# Reading an antibody interface with Q960A1, change by change

A glutamine on one of the target's strands lay where the antibody's heavy and light chains met, touched by loops from both. The target was the protein with UniProt accession Q960A1, possibly just one domain of it, and the binder was an antibody Fv.

Target sequence: LKGDRIELLLPKNIDQFKKFKKDRTVISSGLITRFVSTRNPKEFSQKWISTKYVKEFNEITVNKDSVVVGAALNIQKMADTLTSSLSINIGKEIDSFIQKFSSPQIANFATWTGAIISGAKSSLSVSDLLILFNVLDAKLTLLNNSGELTQVAIEEFAEKKLFATHTIVNAIFSRSLTGFLFCLKLGETSEQDSTNFNFAALVGNQVSRIFVGLGGQPKRLTSLEVHIDAL

Starting design: VH: EVQLVQSGGGLVKPGGSLRLSCAASGFTFSSYAMNWVRQAPGKGLEWVSYIWSSSIYKYYADSVKGRFTISRDNAKNSLYLQMNSLRAEDTAVYYCARGYLAYYYGMDVWGQGTMVTVSS VL: DIQMTQSPSSVSASIGDRVTITCQASQSISSYLAWYQQKPGKAPKLLIYAASSLQSGVPSRFSGSGSGTYFTLTISSLQAEDFAVYFCQQSSSTPWTFGGGTKVDIK

In silico complex, binder last:
Amino acid sequence: LKGDRIELLLPKNIDQFKKFKKDRTVISSGLITRFVSTRNPKEFSQKWISTKYVKEFNEITVNKDSVVVGAALNIQKMADTLTSSLSINIGKEIDSFIQKFSSPQIANFATWTGAIISGAKSSLSVSDLLILFNVLDAKLTLLNNSGELTQVAIEEFAEKKLFATHTIVNAIFSRSLTGFLFCLKLGETSEQDSTNFNFAALVGNQVSRIFVGLGGQPKRLTSLEVHIDAL
Amino acid sequence: EVQLVQSGGGLVKPGGSLRLSCAASGFTFSSYAMNWVRQAPGKGLEWVSYIWSSSIYKYYADSVKGRFTISRDNAKNSLYLQMNSLRAEDTAVYYCARGYLAYYYGMDVWGQGTMVTVSS
Amino acid sequence: DIQMTQSPSSVSASIGDRVTITCQASQSISSYLAWYQQKPGKAPKLLIYAASSLQSGVPSRFSGSGSGTYFTLTISSLQAEDFAVYFCQQSSSTPWTFGGGTKVDIK
């Protein structure tokens, strides 16, 4: 442990990140020192790179059509941005739902990307943030090892395991979403414990989006969507 | 009332330099990504460069990398393209175009175009 | 780089005709495809974004469809003002790339 050395780079912008990334392991945690200190020494790659101080990963962009949240933002900052930028009905439910799965202390330090990657990797756990991104039809901007940027839907990111080959740059949400958002979580305790089941529905939009989480990736309920849209 | 108004084109000798300008009005310029797209006479459209809304992050087509520099001044609502080491194949109409960090919106507002001619 | 193959290169058509233009990507671009119209001496004008979404102010006779690698632009009933060149463009991955264009001429 004393003889092992961790090399952690803290790039300040996306150009530095691209230049220095190479074969380094990306840290998406908002708690960099805790992340490093809790790792098994055998798992150390010895070469790490953080997103925390990359200017472009900390930006928020809001225009008439979309809201874009940078990958290094904490969960609370993302939630506040979405709540203020989306319709009142959707924003209120986002705020309420995030408080159910994340304490204020955790939400102010943990990044949304760390939570999304953890959820996308899981075959057994149910992720509340991941189902929220699915129901909101989130898009992710991804950076590959060649420095190219690609945009994909959140479903494709998880399905194709793109977390293994790409770095998340930001998330994009449409401001054209309308209707009512409903989110439900069931866990073994009342707070930030693991979720056994979750459900998220956006109805009254042009096309309903309905998802259920029972273990692993959220499942879209397309038959129910068609039935609801027919009413 | 959303507009992009271009200036700065002209005739230049090979190896020379030229700076194109694009002035925006009617929208919050600092909230949008911006593009340069060119069209050689009688030919199709070629994307040249892209710049993020509030950062120095910039992308270039391989054909212009190292010779062209995109920049913006959000306080002046202005987009620029500095073109150095110009070649005959750079002869084209150059358009500025409004884009998005959300790629699926395309380029929804275009300037009127500026002719750049590179010849002896 | 993603290559965009557009066909046909030209179409002769009469007012009232249905015109279909196709665009094929060298790899999946999901629905990240835009269609532009360009008249002589003018800048391109966005018609369709996200493969099938109609841009504000564009007549409903224009429609787009497709996903993945194969896309179409359809003009359901050609009008005099529709004689122009049409371009597709992928916006999935940098660098953005355009199709070669389709000229729609009066017959």

Nothing here was measured: every structure was computed, and every effect on binding was judged from a model's assessment of the interface. Numbering runs sequentially along each chain, with no antibody scheme.

That glutamine was target Q151. It hydrogen-bonded to the backbones of heavy-chain L101 and Y103 and light-chain S92.

## 1. Heavy-chain L101->N

Heavy-chain L101->N, in CDR-H3, scored far below the starting design. The leucine had rested against target T61 and V68, and with asparagine the binder could not be placed reliably. A polar amide was probably a poor match for that largely nonpolar patch.

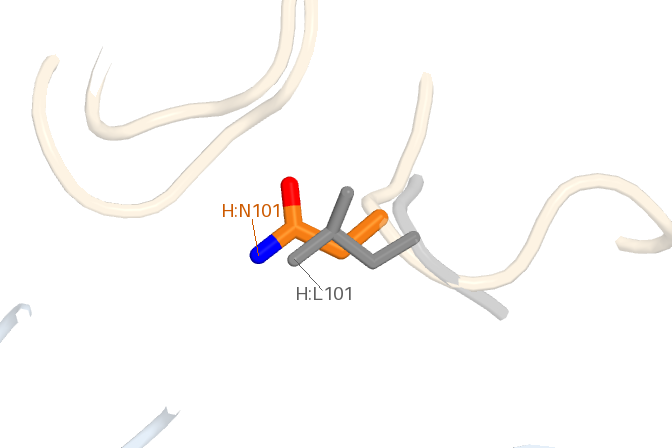
Heavy-chain L101->N, with the old binder overlaid on the new pose, the old side chain gray and the new orange; target residues, blue in close-ups, were too distant to draw. Only one of the repeated predictions is pictured each time, with dashes for its possible hydrogen bonds; some don't hold up in repeat predictions, and the text doesn't count them.

## 2. Light-chain Y32->H

With light-chain Y32->H, in CDR-L1, the design scored far below the start. Tyrosine had leaned on target Q151, while histidine gave no trustworthy pose. The smaller ring may have covered the glutamine too poorly.

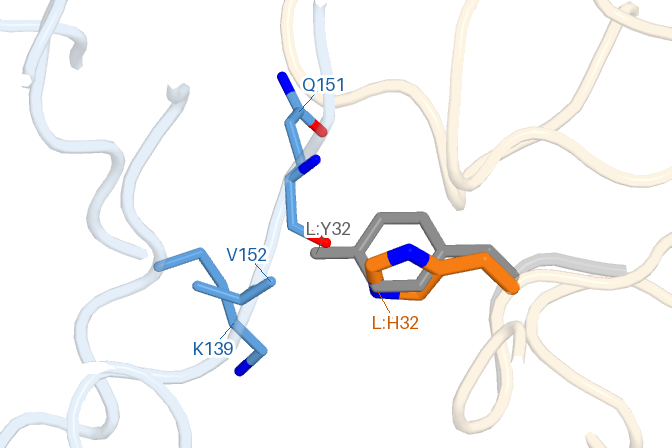
Light-chain Y32->H beside target K139, Q151 and V152.

## 3. Light-chain Y32->W and S93->K

Light-chain Y32->W and S93->K together scored above the start and became the running best. Tryptophan kept the packing on target Q151, added a hydrogen bond to it, and reached target K139 and V152. In CDR-L3, lysine traded serine's hydrogen bond to target T150 for a salt bridge with target E148. Light-chain D1 also no longer sat near that like charge. A broader ring and a complementary charge both made chemical sense, though this design could not separate them.

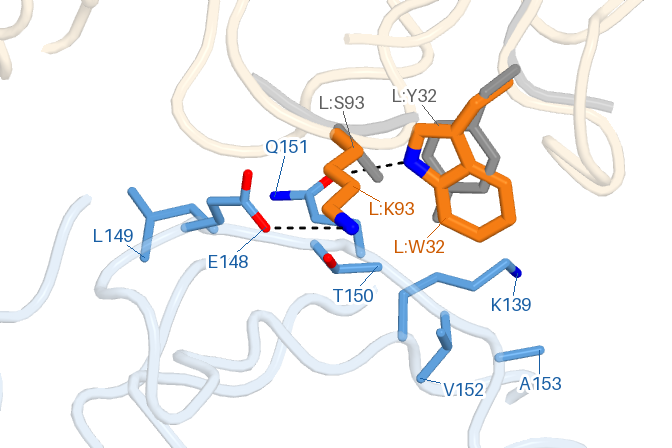
Light-chain Y32->W and S93->K with target K139 and the stretch from E148 to A153.

## 4. Heavy-chain I56->R and light-chain K93->N

Pairing heavy-chain I56->R with light-chain K93->N put the design far below the running best. The CDR-H2 isoleucine had lain against target K55 and E56, and the lysine had paired with target E148. No dependable pose remained. Losing the salt bridge could have been responsible, as could bringing arginine near target K55.

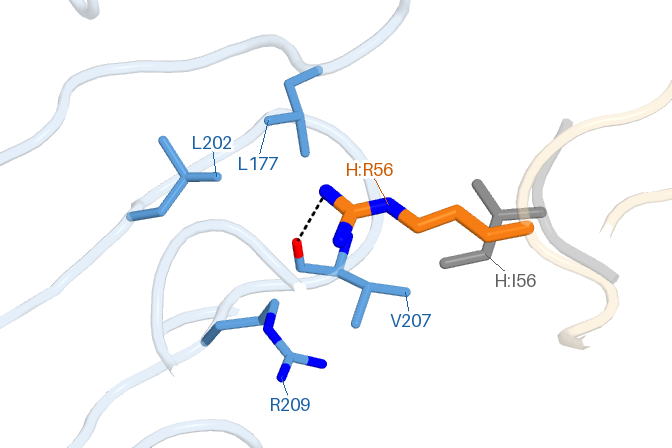
Heavy-chain I56->R, with the old binder overlaid on the new pose, near target L177, L202, V207 and R209.

## 5. Heavy-chain I56->G and Y100->N

Heavy-chain I56->G and Y100->N scored far below the running best. Glycine removed the side chain facing target K55 and E56. Asparagine replaced a CDR-H3 ring that had packed against target N63 and D65 and hydrogen-bonded to the latter. The resulting pose was uncertain, and neither change could be blamed alone.

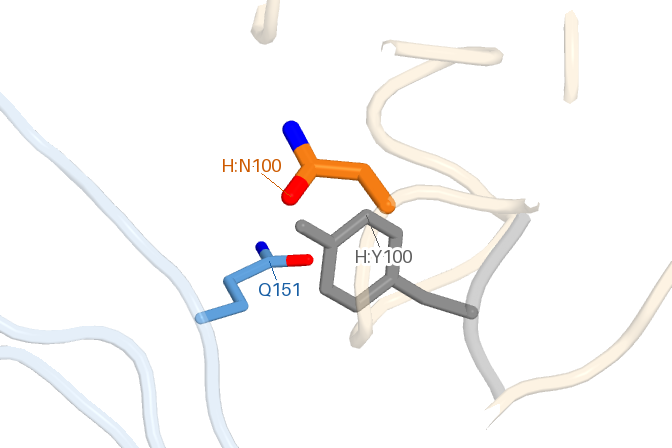
Heavy-chain Y100->N, with the old binder overlaid on the new pose and target Q151 drawn.

## 6. Light-chain K93->S

On its own, light-chain K93->S scored far below the running best. Restoring serine removed the charge that had paired with target E148, and the binder lost its clear placement. With light-chain W32 present, the lysine therefore mattered, plausibly through its charge and reach.

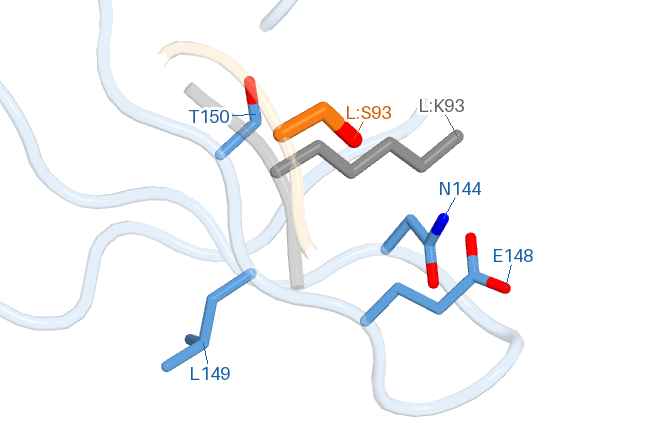
Light-chain K93->S beside target N144, E148, L149 and T150.

## 7. Heavy-chain Y100->H and light-chain K93->S

The design combining heavy-chain Y100->H with light-chain K93->S landed far below the running best. There was no reliable pose to show whether histidine could replace tyrosine against target N63 and D65. The serine change had been enough for a large drop alone, so histidine's effect stayed unknown.

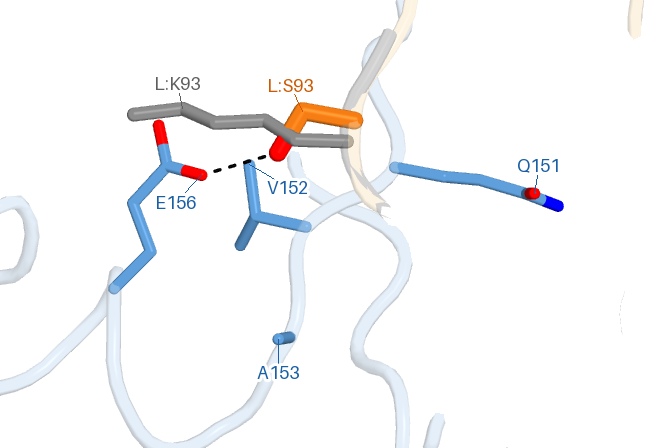
Light-chain K93->S, with the old binder overlaid on the new pose, near target Q151, V152, A153 and E156.

## 8. Heavy-chain Y100->E and light-chain K93->S

Heavy-chain Y100->E with light-chain K93->S also scored far below the running best, leaving the pose in doubt. Glutamate might have been repelled by target D65, the tyrosine's hydrogen-bond partner. Once more, however, the missing lysine opposite target E148 could have explained the result.

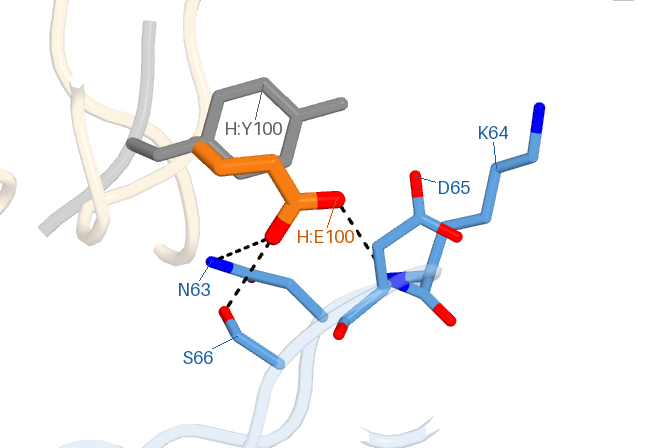
Heavy-chain Y100->E beside target N63, K64, D65 and S66.

## 9. Heavy-chain I56->S and A102->D

Heavy-chain I56->S and A102->D scored above the running best, and both were carried forward. In CDR-H3, aspartate preserved alanine's contact with target I172 and added a salt bridge to target K139. Serine only grazed target D15 and E56, where isoleucine had packed against K55 and E56. Elsewhere, heavy-chain S31 lost its hydrogen bond to the backbone of target V62. The new charge pair seemed the likelier source of the gain, but it was never tested alone.

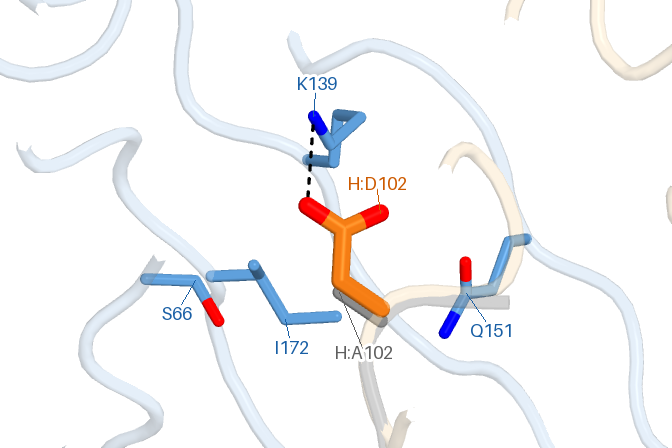
Heavy-chain A102->D among target S66, K139, Q151 and I172.

## 10. Heavy-chain Y32->L

In CDR-H1, heavy-chain Y32->L dropped the design far below the running best. Tyrosine had lain against target N63, and leucine yielded no convincing pose. A flat ring may have suited that polar amide better than a branched aliphatic group.

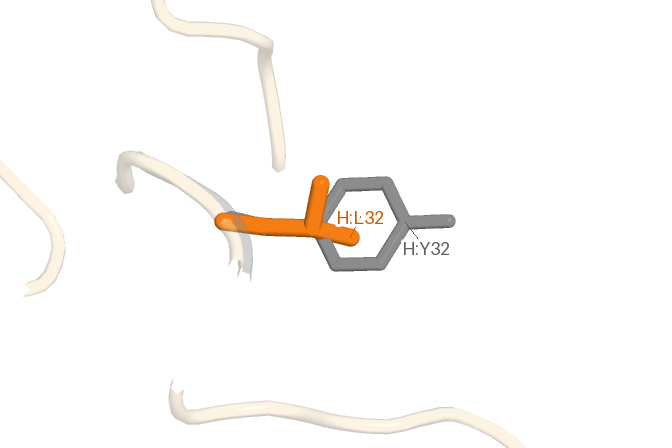
Heavy-chain Y32->L, with the old binder overlaid on the new pose and no target residue near enough to draw.

## 11. Light-chain S92->Y

Light-chain S92->Y, in CDR-L3, scored above the running best and was kept. The backbone hydrogen bond with target Q151 survived, while tyrosine added packing against target T150 and V152 and a hydrogen bond to target E156. The gain probably came from covering more of the strand without disturbing the backbone pairing.

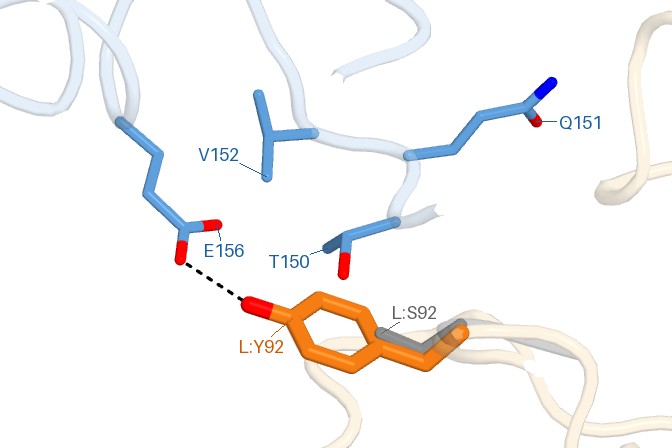
Light-chain S92->Y with target T150, Q151, V152 and E156.

## 12. Heavy-chain Y57->R and Y105->S

Together, heavy-chain Y57->R and Y105->S scored far below the running best. The first tyrosine, in CDR-H2, had covered the hydrophobic target residues I14 and L149. The second, in CDR-H3, had rested on target D65 and hydrogen-bonded to its backbone. No secure pose emerged, and the loss of either ring might have accounted for that.

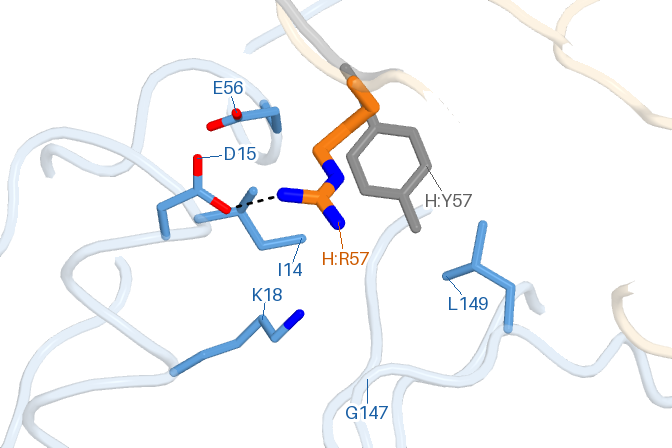
Heavy-chain Y57->R among target I14, D15, K18, E56, G147 and L149.

## 13. Heavy-chain S54->Y

With heavy-chain S54->Y, in CDR-H2, the design scored below the running best. Serine's hydrogen bond to target E59 gave way to packing against target E56 and E59. Heavy-chain W52 gained contacts, but heavy-chain L101 lost touch with target T61, as did light-chain K93 with target E148. The bulky ring may have shifted the binder while sacrificing a useful polar contact.

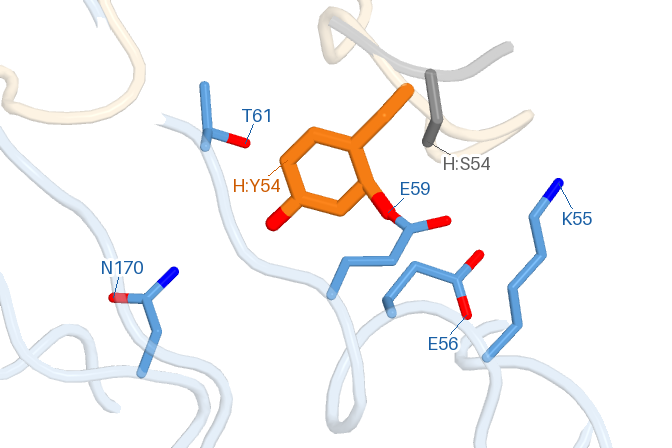
Heavy-chain S54->Y beside target K55, E56, E59, T61 and N170.

## 14. Heavy-chain Y104->E and light-chain K93->T

Heavy-chain Y104->E and light-chain K93->T came in below the running best. In CDR-H3, glutamate formed a salt bridge with target K139, where tyrosine had packed. Threonine hydrogen-bonded to target T150 in place of lysine's contact with target E148. The new polar contacts apparently did not repay the lost packing, perhaps because heavy-chain D102 already paired with target K139.

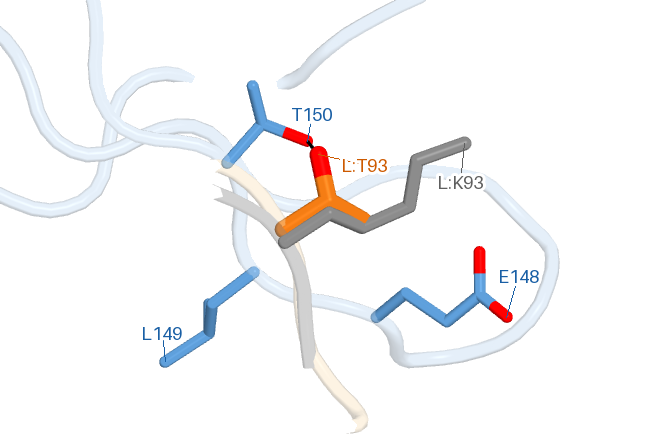
Light-chain K93->T beside target E148, L149 and T150.

## What the predictions favored

Design 11 was the best overall and scored far above the start. It carried heavy-chain I56->S and A102->D with light-chain Y32->W, S92->Y and S93->K.

Final design: VH: EVQLVQSGGGLVKPGGSLRLSCAASGFTFSSYAMNWVRQAPGKGLEWVSYIWSSSSYKYYADSVKGRFTISRDNAKNSLYLQMNSLRAEDTAVYYCARGYLDYYYGMDVWGQGTMVTVSS VL: DIQMTQSPSSVSASIGDRVTITCQASQSISSWLAWYQQKPGKAPKLLIYAASSLQSGVPSRFSGSGSGTYFTLTISSLQAEDFAVYFCQQSYKTPWTFGGGTKVDIK

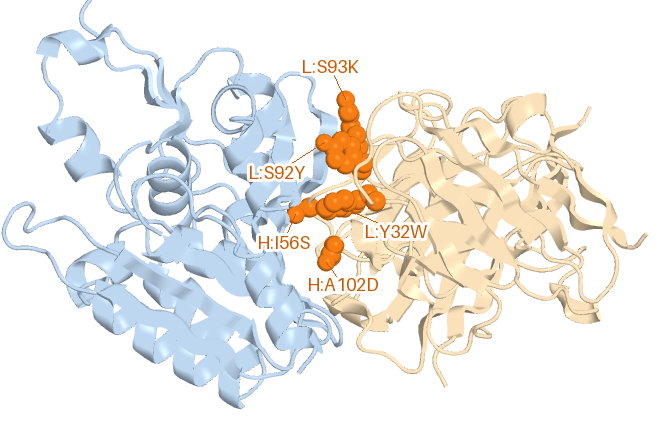
The whole final complex, with the target pale blue, the binder pale orange and the side chains that differ from the start as orange spheres.

The predicted interface centred on backbone hydrogen bonds from heavy-chain L101 and Y103 and light-chain Y92 to target Q151, and from light-chain T94 to target L149. Around them, the predictions favored large aromatics at light-chain 32 and 92, hydrophobic leucine at heavy-chain 101, tyrosine at heavy-chain 32, and a small hydrogen-bonding residue at heavy-chain 54.

They also favored lysine at light-chain 93 beside target E148, although the final model showed only packing there. Aspartate at heavy-chain 102, facing target K139, was favored in company with serine at heavy-chain 56, which in the final model hydrogen-bonded to target E56.

The changes to avoid, on these predictions, were making heavy-chain 101 polar, shrinking position 32 of either chain, adding bulk at heavy-chain 54, and removing the light-chain 93 lysine. The heavy-chain tyrosines at 57, 100, 104 and 105 also looked worth keeping, though each was replaced only alongside another change.